Designing a minibinder against a rotifer CN hydrolase domain

A glutamine sits at the end of an otherwise largely hydrophobic strand in our target, a CN hydrolase domain-containing protein from bdelloid rotifers. The starting design, a 70-residue minibinder, pairs a strand of its own with that one and surrounds the glutamine. All structures and outcomes here come from computation, with no laboratory measurement behind them.

Target sequence: MLSLIAVLYAFNLYFIASTANNVTVALLQMLSSNNTKENILIADKYCRQAAQLNADIALMPEMWNIGYLALFPGYNALNEEPVRDWLELAVDRSSSYIAHFRALAIELNMAIGVTYLEKHANGTLPPKNSLTLIDRFGREILHYSKVHTCD

Starting binder: MKIYIAKLNDRIKIIILRDEKRKSFQKNRLKVKFDDGNWLVFIFIVENDDDDDGDDDIKIFADVFFHDFD

Folding the sequences together gives this model.
Amino acid sequence: MLSLIAVLYAFNLYFIASTANNVTVALLQMLSSNNTKENILIADKYCRQAAQLNADIALMPEMWNIGYLALFPGYNALNEEPVRDWLELAVDRSSSYIAHFRALAIELNMAIGVTYLEKHANGTLPPKNSLTLIDRFGREILHYSKVHTCD
Amino acid sequence: MKIYIAKLNDRIKIIILRDEKRKSFQKNRLKVKFDDGNWLVFIFIVENDDDDDGDDDIKIFADVFFHDFD
Repeated sequence: MLSLIAVLYAFNLYFIASTANNVTVALLQMLSSNNTKENILIADKYCRQAAQLNADIALMPEMWNIGYLALFPGYNALNEEPVRDWLELAVDRSSSYIAHFRALAIELNMAIGVTYLEKHANGTLPPKNSLTLIDRFGREILHYSKVHTCD
Repeated sequence: MKIYIAKLNDRIKIIILRDEKRKSFQKNRLKVKFDDGNWLVFIFIVENDDDDDGDDDIKIFADVFFHDFD
């Protein structure tokens, strides 16, 4: 078990080096739709509310661009069309999805932990379950991925 | 939208913004990387703490995993 002191150091050293000693973290507990553009608008709304509450960082749920429910069409069908549609929703870091939240982080003066299904650079490998932390200056200061499979 | 506020400690305040249609809380994950390549992963687990008949008490657990990339 890591000490609470190590947790506080990690937050102070990497996230808020230029800010006050205290950090407010907003956890966004949102319901997704089947539409990536609608999911952008939903998260945009929650980020704006978090900023109004003086959050320093807002964190999205896993794979927000496609929503958790989008994973199940692949399970149900076990055919090529639903799985292929799911894989086509994967984005890369230059996508309009990421660009939206980069601009929003700057506008709100708030860091955003953006989550998404990420295209693998090798197109034959499965997409990744990714998080990018964008700071209030629009800089992508952290990127984390793990491999995501359909099973 | 429901709003819950909790303190993790003197330095960290947690705000939860939840869609009213959600029946359960879900995990939010943040990874923090040290300059030397080590990782500190925060996993925020939010649960109801209903000792009583319908209280909306909220418990937040922060699990931290240290990952060493030496």

The glutamine is the target's Gln29. Binder residues from Arg11 to Asp19, mostly in the second strand, make backbone hydrogen bonds along the target's Val23 to Gln29. The binder's third and fourth strands reach further, to target residues such as Phe11, Leu59 and Tyr144. Each variant is built on the best design so far, the incumbent, and compared with it.

1. According to the prediction, the Arg22 to Leu variant binds the target better than the starting design. In this binder loop, arginine lies against the target's Gln29 and Leu31; leucine keeps both and adds Met30. A nonpolar side chain plausibly suits these greasy neighbors better than a charged one. Elsewhere, binder Asn28 gains a hydrogen bond to the backbone of target Leu28, while binder Phe34 leaves target Ala10. This variant becomes the incumbent.

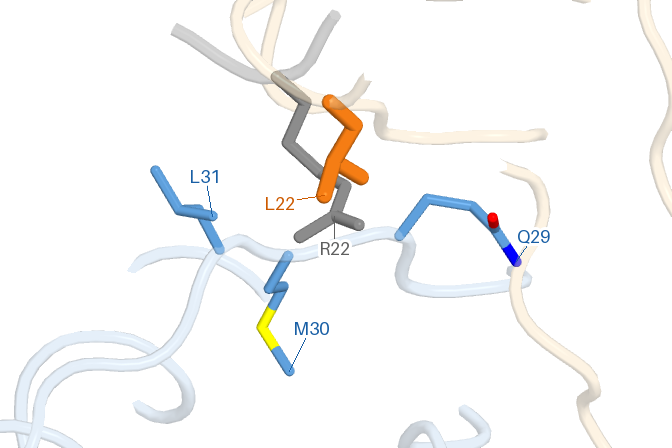
Arg22 to Leu beside target Gln29, Met30 and Leu31, with the old side chain gray, the new one orange and target residues blue. Dashes in these pictures mark polar contacts in a single prediction; only those that persist from model to model count as bonds in the text.

2. Binding is evaluated for Ser24 to Leu, which is predicted to neither help nor hurt. Neither side chain makes lasting contact with the target from this loop position, so the added hydrophobic surface apparently has nothing to cover. Serine stays.

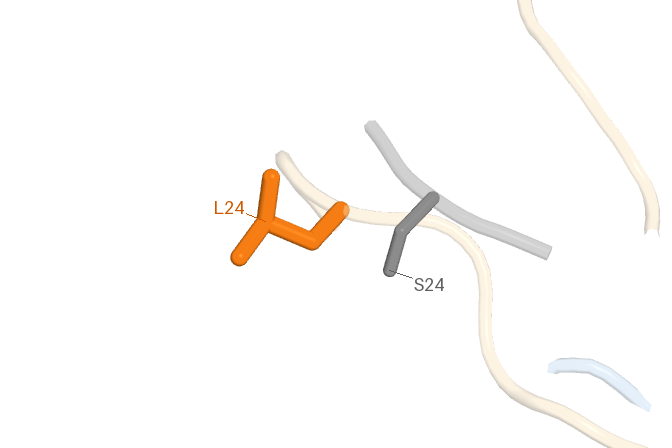
Ser24 to Leu, with no target residue near enough to draw.

3. With Leu8 to Ile, Arg29 to Leu and Val64 to Ile, predicted affinity holds about steady. Binder positions 8 and 64 have no persistent target contact before or after. Arg29, in the third strand, has a salt bridge to target Glu62 but also sits near the like-charged Lys146, whereas leucine only grazes them and Leu131. Losing an attraction and a repulsion together may even out, and binder Lys27 also gains a backbone hydrogen bond with target Glu62. The incumbent stays.

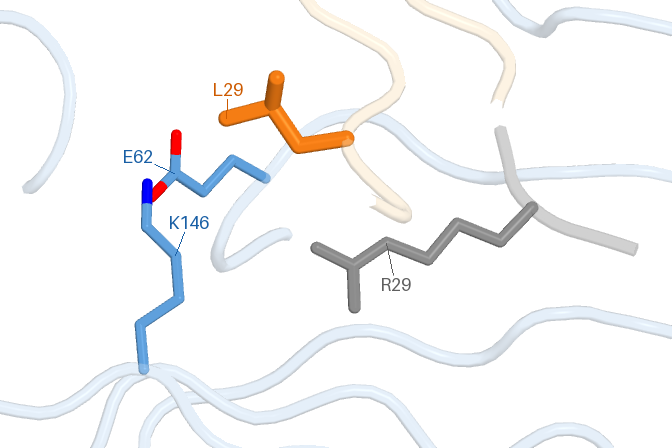
Arg29 to Leu near target Glu62 and Lys146, with the old binder laid onto the new pose.

4. Benchmarked against the incumbent, the variant with Asp10 to Tyr, Ile12 to Gly and Leu22 to Met ranks far lower for predicted binding. It has no reliable placement on the target. In the incumbent, Asp10 brushes target Asn22, Ile12 rests on target Asn12, and Leu22 covers target Gln29 through Leu31. Glycine could loosen the start of the pairing strand, but the blame cannot be divided among these substitutions.

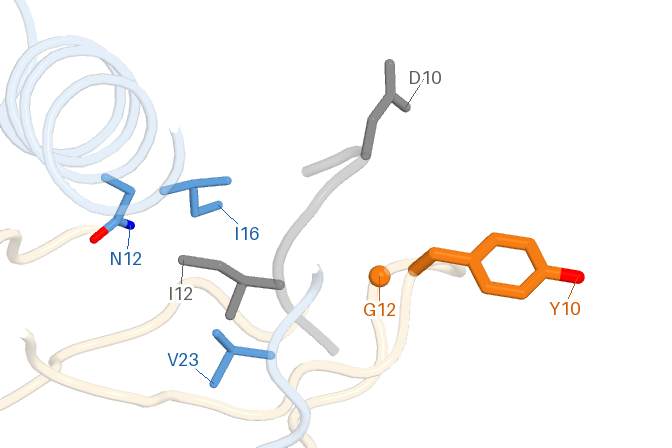
Asp10 to Tyr and Ile12 to Gly on the earlier design's pose, near target Asn12, Ile16 and Val23.

5. The Leu17 to Glu variant is predicted to bind much worse than the incumbent. Leu17 hydrogen-bonds through its backbone to target Leu27 and Gln29, while its side chain nestles among target Leu28, Tyr46, Gln49 and Ala50. With glutamate, no convincing complex emerges, probably because burying a charge in this mostly nonpolar spot is costly.

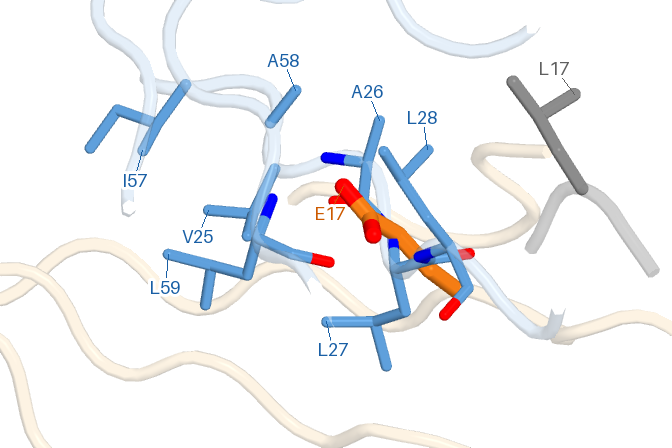
Leu17 to Glu on the earlier design's pose, with target Val25 through Leu28 and Ile57 through Leu59.

6. Leu8 to Ile, evaluated alone, neither helps nor hurts computed binding. Both isomers lack a stable target contact from the binder's first strand. The backbone bond between binder Lys27 and target Glu62 appears again, without evident benefit, and leucine is retained.

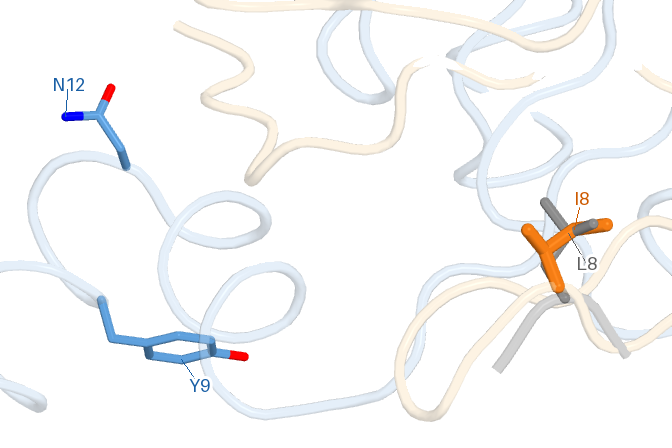
Leu8 to Ile, with target Tyr9 and Asn12.

7. As a result of Asp19 to Gly, Lys31 to Glu and Val64 to Ala, predicted affinity falls sharply. The model cannot settle on a pose. Asp19 had made backbone hydrogen bonds to target Gln29 and Tyr46 and touched Leu31; binder Lys31 lay against target Tyr144, and Val64 had no regular partner. A floppier backbone at position 19 is one possible cause, though the other substitutions may contribute.

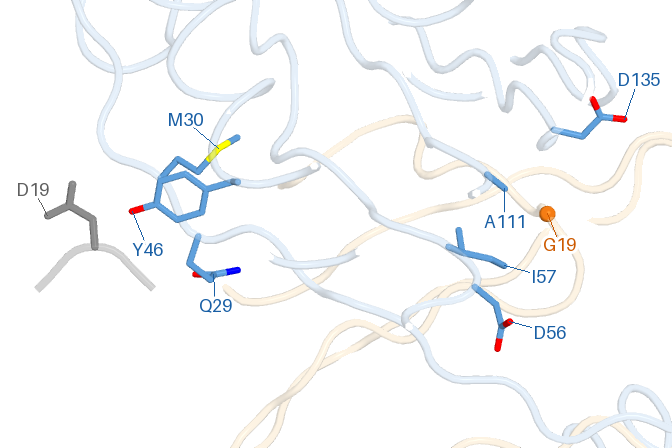
Asp19 to Gly on the earlier design's pose, with target residues including Gln29, Met30 and Tyr46.

8. Set against the incumbent, the variant with Ile12 to Leu, Ile14 to Ala and Phe25 to Pro ranks higher for predicted binding. On the pairing strand, position 12 moves from target Asn12 to Val23, a better chemical match for an aliphatic side chain. Ala14 only skims target Val25 and Leu27, where isoleucine sat firmly, and Pro25 gives up a faint loop contact with target Gln29. These mostly reduced contacts do not readily explain the gain. All three substitutions carry forward.

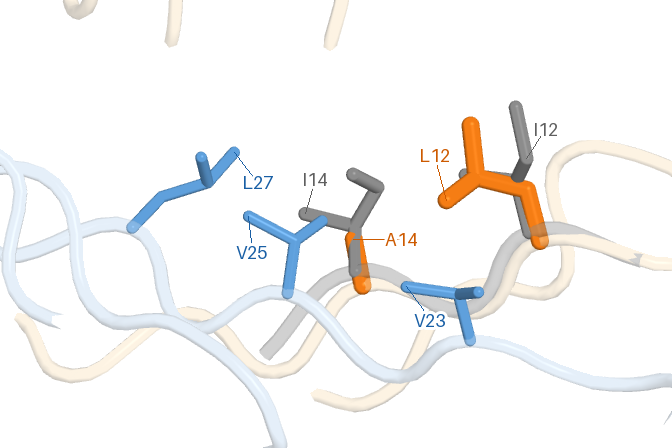
Ile12 to Leu and Ile14 to Ala beside target Val23, Val25 and Leu27, with the old binder laid onto the new pose.

9. According to the prediction, the variant with Lys7 to Gln, Leu17 to Ile and Arg18 to Ala binds worse than the incumbent. Position 7 stays off the target, and Ile17 keeps leucine's contacts while adding target Leu53. Ala18 still touches target Gln29 but loses arginine's hydrogen bond to it. Binder Met1 gains target Lys45, while binder Leu30 and Phe42 both lose target Phe11. Either the missing bond or the thinner packing could matter.

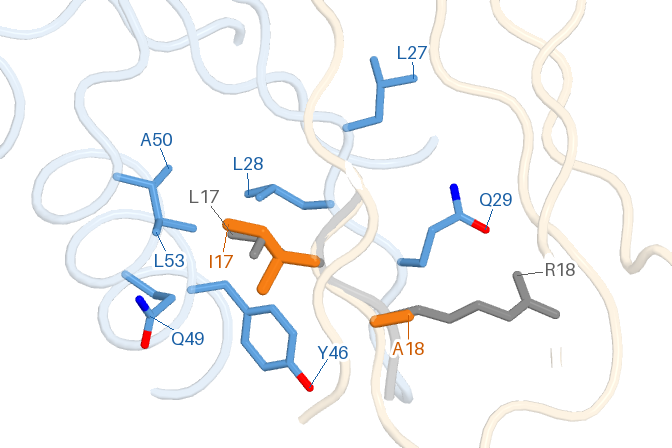
Leu17 to Ile and Arg18 to Ala, with target residues including Gln29, Tyr46 and Leu53.

10. Binding is evaluated for Met1 to Phe, Asn28 to Trp and Trp39 to Leu, which together hurt it badly in the prediction. The binder adopts a different pose. Phe1 keeps methionine's contacts with target Tyr46 and Gln49. Trp28 lies against target Leu27, Gln29, Leu59 and Met60, but loses asparagine's hydrogen bonds to Gln29 and the backbone of Leu28, Leu59 and Met60. Leu39 lets go of target Tyr144. Both losses are plausible causes, and this variant cannot separate them.

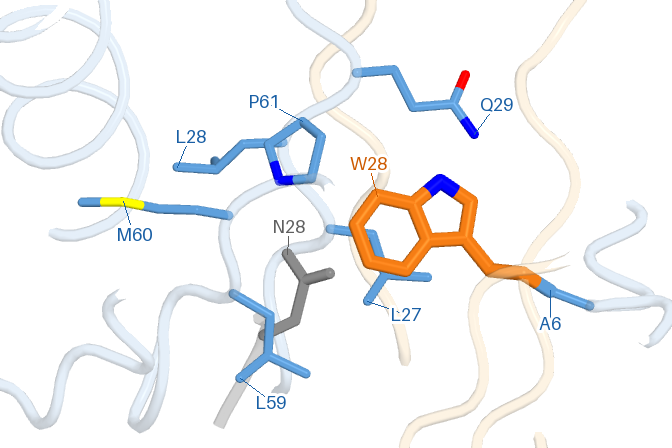
Asn28 to Trp among target residues including Gln29, Leu59 and Met60, with the old binder laid onto the new pose.

11. As a result of Gln26 to Ile, expected affinity drops steeply. No dependable pose remains. Binder Gln26, in the third strand, sits against target Gln29 and Pro61, with hydrogen bonds from its backbone to Gln29 and from its side chain to the backbone of target Met30. Isoleucine has no side-chain amide, which suggests that this polar link matters.

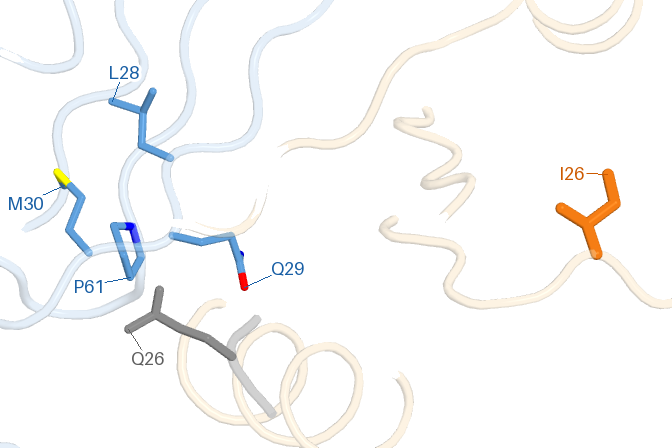
Gln26 to Ile on the earlier design's pose, with target Leu28, Gln29, Met30 and Pro61.

12. Benchmarked against the incumbent, Leu17 to Ile on its own ranks far lower for predicted binding. The model finds no trustworthy pose. Branching nearer the backbone may fit less well beside target Leu28 and Tyr46. Yet the same isoleucine keeps its contacts in variant 9, so a simple clash cannot be the whole explanation.

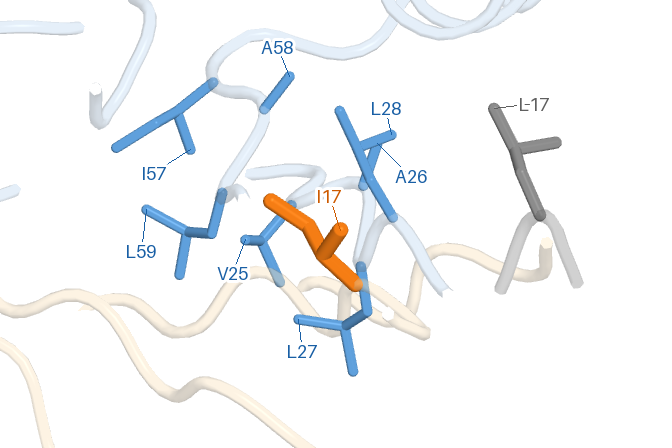
Leu17 to Ile on the earlier design's pose, with target Val25 through Leu28 and Ile57 through Leu59.

13. The variant with Arg11 to Gly, Lys31 to Val and Val32 to Lys is predicted to bind better than the incumbent. Gly11 preserves the loop's backbone bond with target Val23. In the third strand, Val31 still rests on target Tyr144, though a backbone hydrogen bond to it disappears. Where Val32 only grazed target Ala10 and Leu142, lysine lies against Tyr14 and Phe15. Its long, amine-tipped chain may suit those aromatic rings, but no substitution is tested alone. All three join the incumbent.

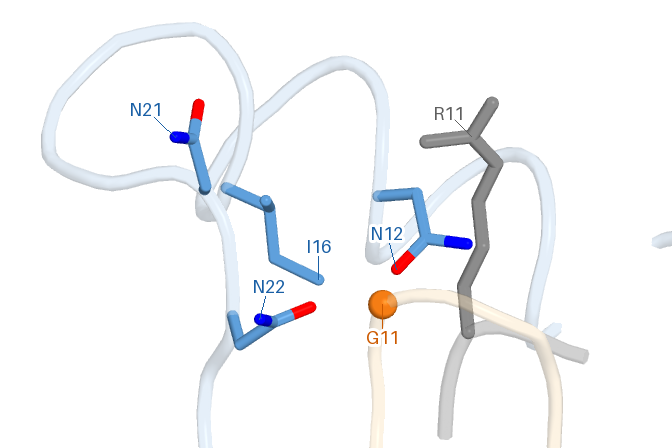
Arg11 to Gly, with target Asn12, Ile16, Asn21 and Asn22.

14. Evaluated next, Lys27 to Asn severely hurts predicted binding. The binder no longer docks convincingly, although this third-strand lysine makes only glancing contact with target Met60, Pro61 and Glu62. Attraction to the glutamate or support for the strand might be involved, but the contacts do not account for so large a loss.

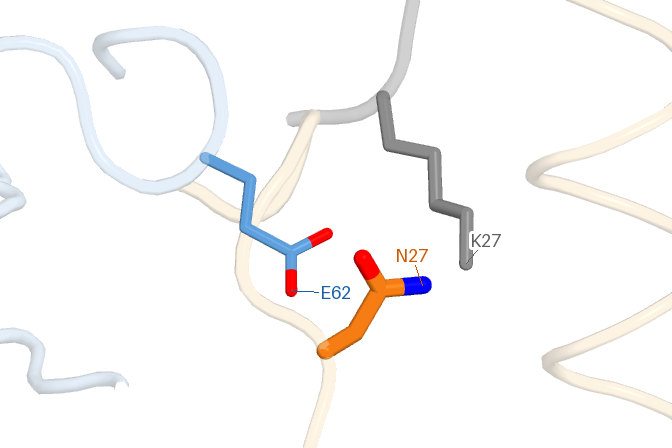
Lys27 to Asn on the earlier design's pose, near target Glu62.

15. As a result of Leu30 to His, computed affinity decreases greatly. The complex has no credible pose. Leu30 reaches from the binder's third strand into a hydrophobic cluster of target Phe11, Phe15, Leu59 and Leu133, where a polar imidazole would probably find few hydrogen-bond partners.

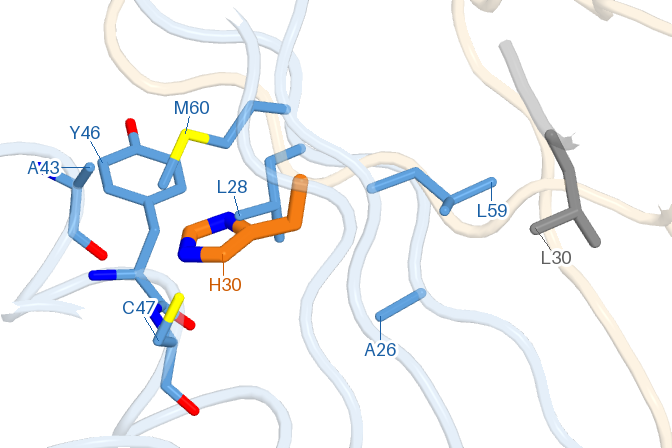
Leu30 to His on the earlier design's pose, with target residues including Leu28, Leu59 and Met60.

16. Compared with the incumbent, the Trp39 to Leu variant ranks far lower for predicted binding. From the fourth strand, tryptophan spans target Leu142, His143 and Tyr144; leucine holds none of them. The pose shifts and binder Leu30 loses target Phe11, suggesting that the broad indole steadies this side of the interface. This substitution could also account for much of the loss in variant 10.

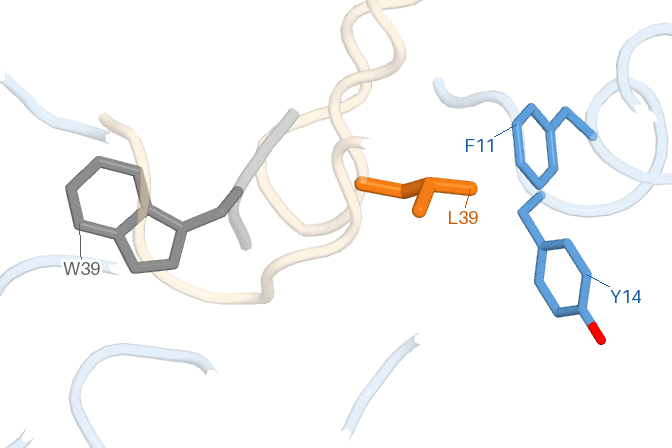
Trp39 to Leu near target Phe11 and Tyr14, with the old binder laid onto the new pose.

17. According to the prediction, the variant with Gly11 to Asn, Arg18 to Ala and Trp39 to Leu binds far worse than the incumbent. Its placement is uncertain. It alters the residue paired with target Val23, removes the arginine that hydrogen-bonds to target Gln29, and takes the indole off target Leu142 through Tyr144. Since Leu39 is already damaging alone, little can be concluded about the others.

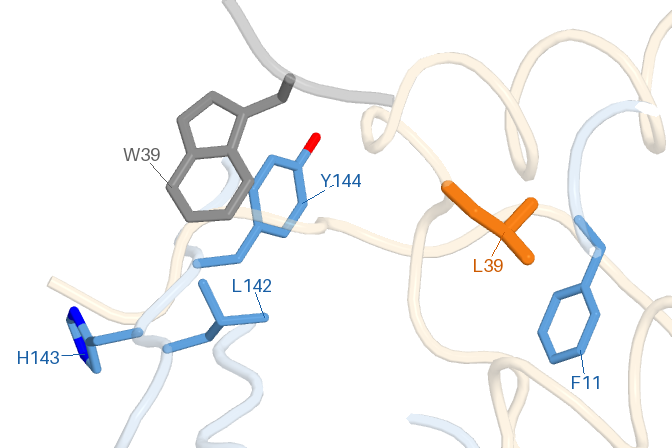
Trp39 to Leu on the earlier design's pose, with target Phe11, Leu142, His143 and Tyr144.

The best design overall is variant 13, which combines Gly11, Leu12, Ala14, Leu22, Pro25, Val31 and Lys32. Its interface is confidently modelled, and its predicted binding is far better than the starting design's.

Final binder: MKIYIAKLNDGLKAIILRDEKLKSPQKNRLVKKFDDGNWLVFIFIVENDDDDDGDDDIKIFADVFFHDFD

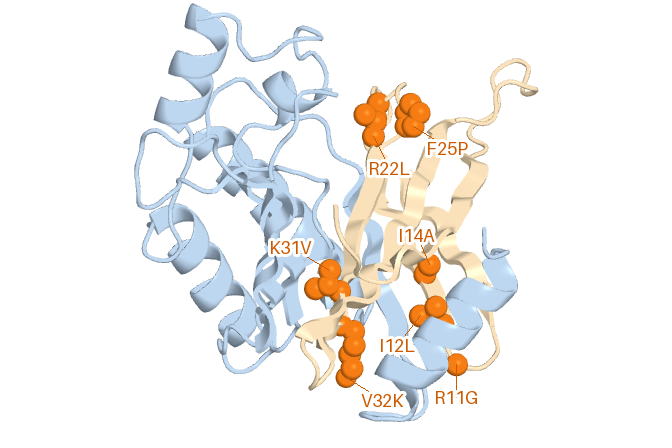
The final complex, with the target pale blue, the binder pale orange and side chains that differ from the start as orange spheres.

For this target, the predictions favor a binder strand paired along target Val23 to Gln29, with leucine at binder position 17 facing target Leu28 and Tyr46. They also favor hydrophobic side chains on the neighboring patches: Leu22 by target Leu31, Leu30 against target Phe11 and Phe15, and the large Trp39 across target Leu142 to Tyr144.

Around target Gln29, the preferred side chains are polar. Binder Gln26 has the clearest support, while the evidence for Arg18, Asp19 and Asn28 comes only from combined substitutions. The same caution applies to Leu12 and to Lys32 beside target Tyr14 and Phe15. Binder Lys27 is worth keeping despite its faint contacts.

The predictions argue against glutamate or isoleucine at binder position 17, histidine at 30, isoleucine at 26, asparagine at 27 and leucine at 39. The hydrophobic swaps tried at binder positions 8 and 24 bring no expected gain.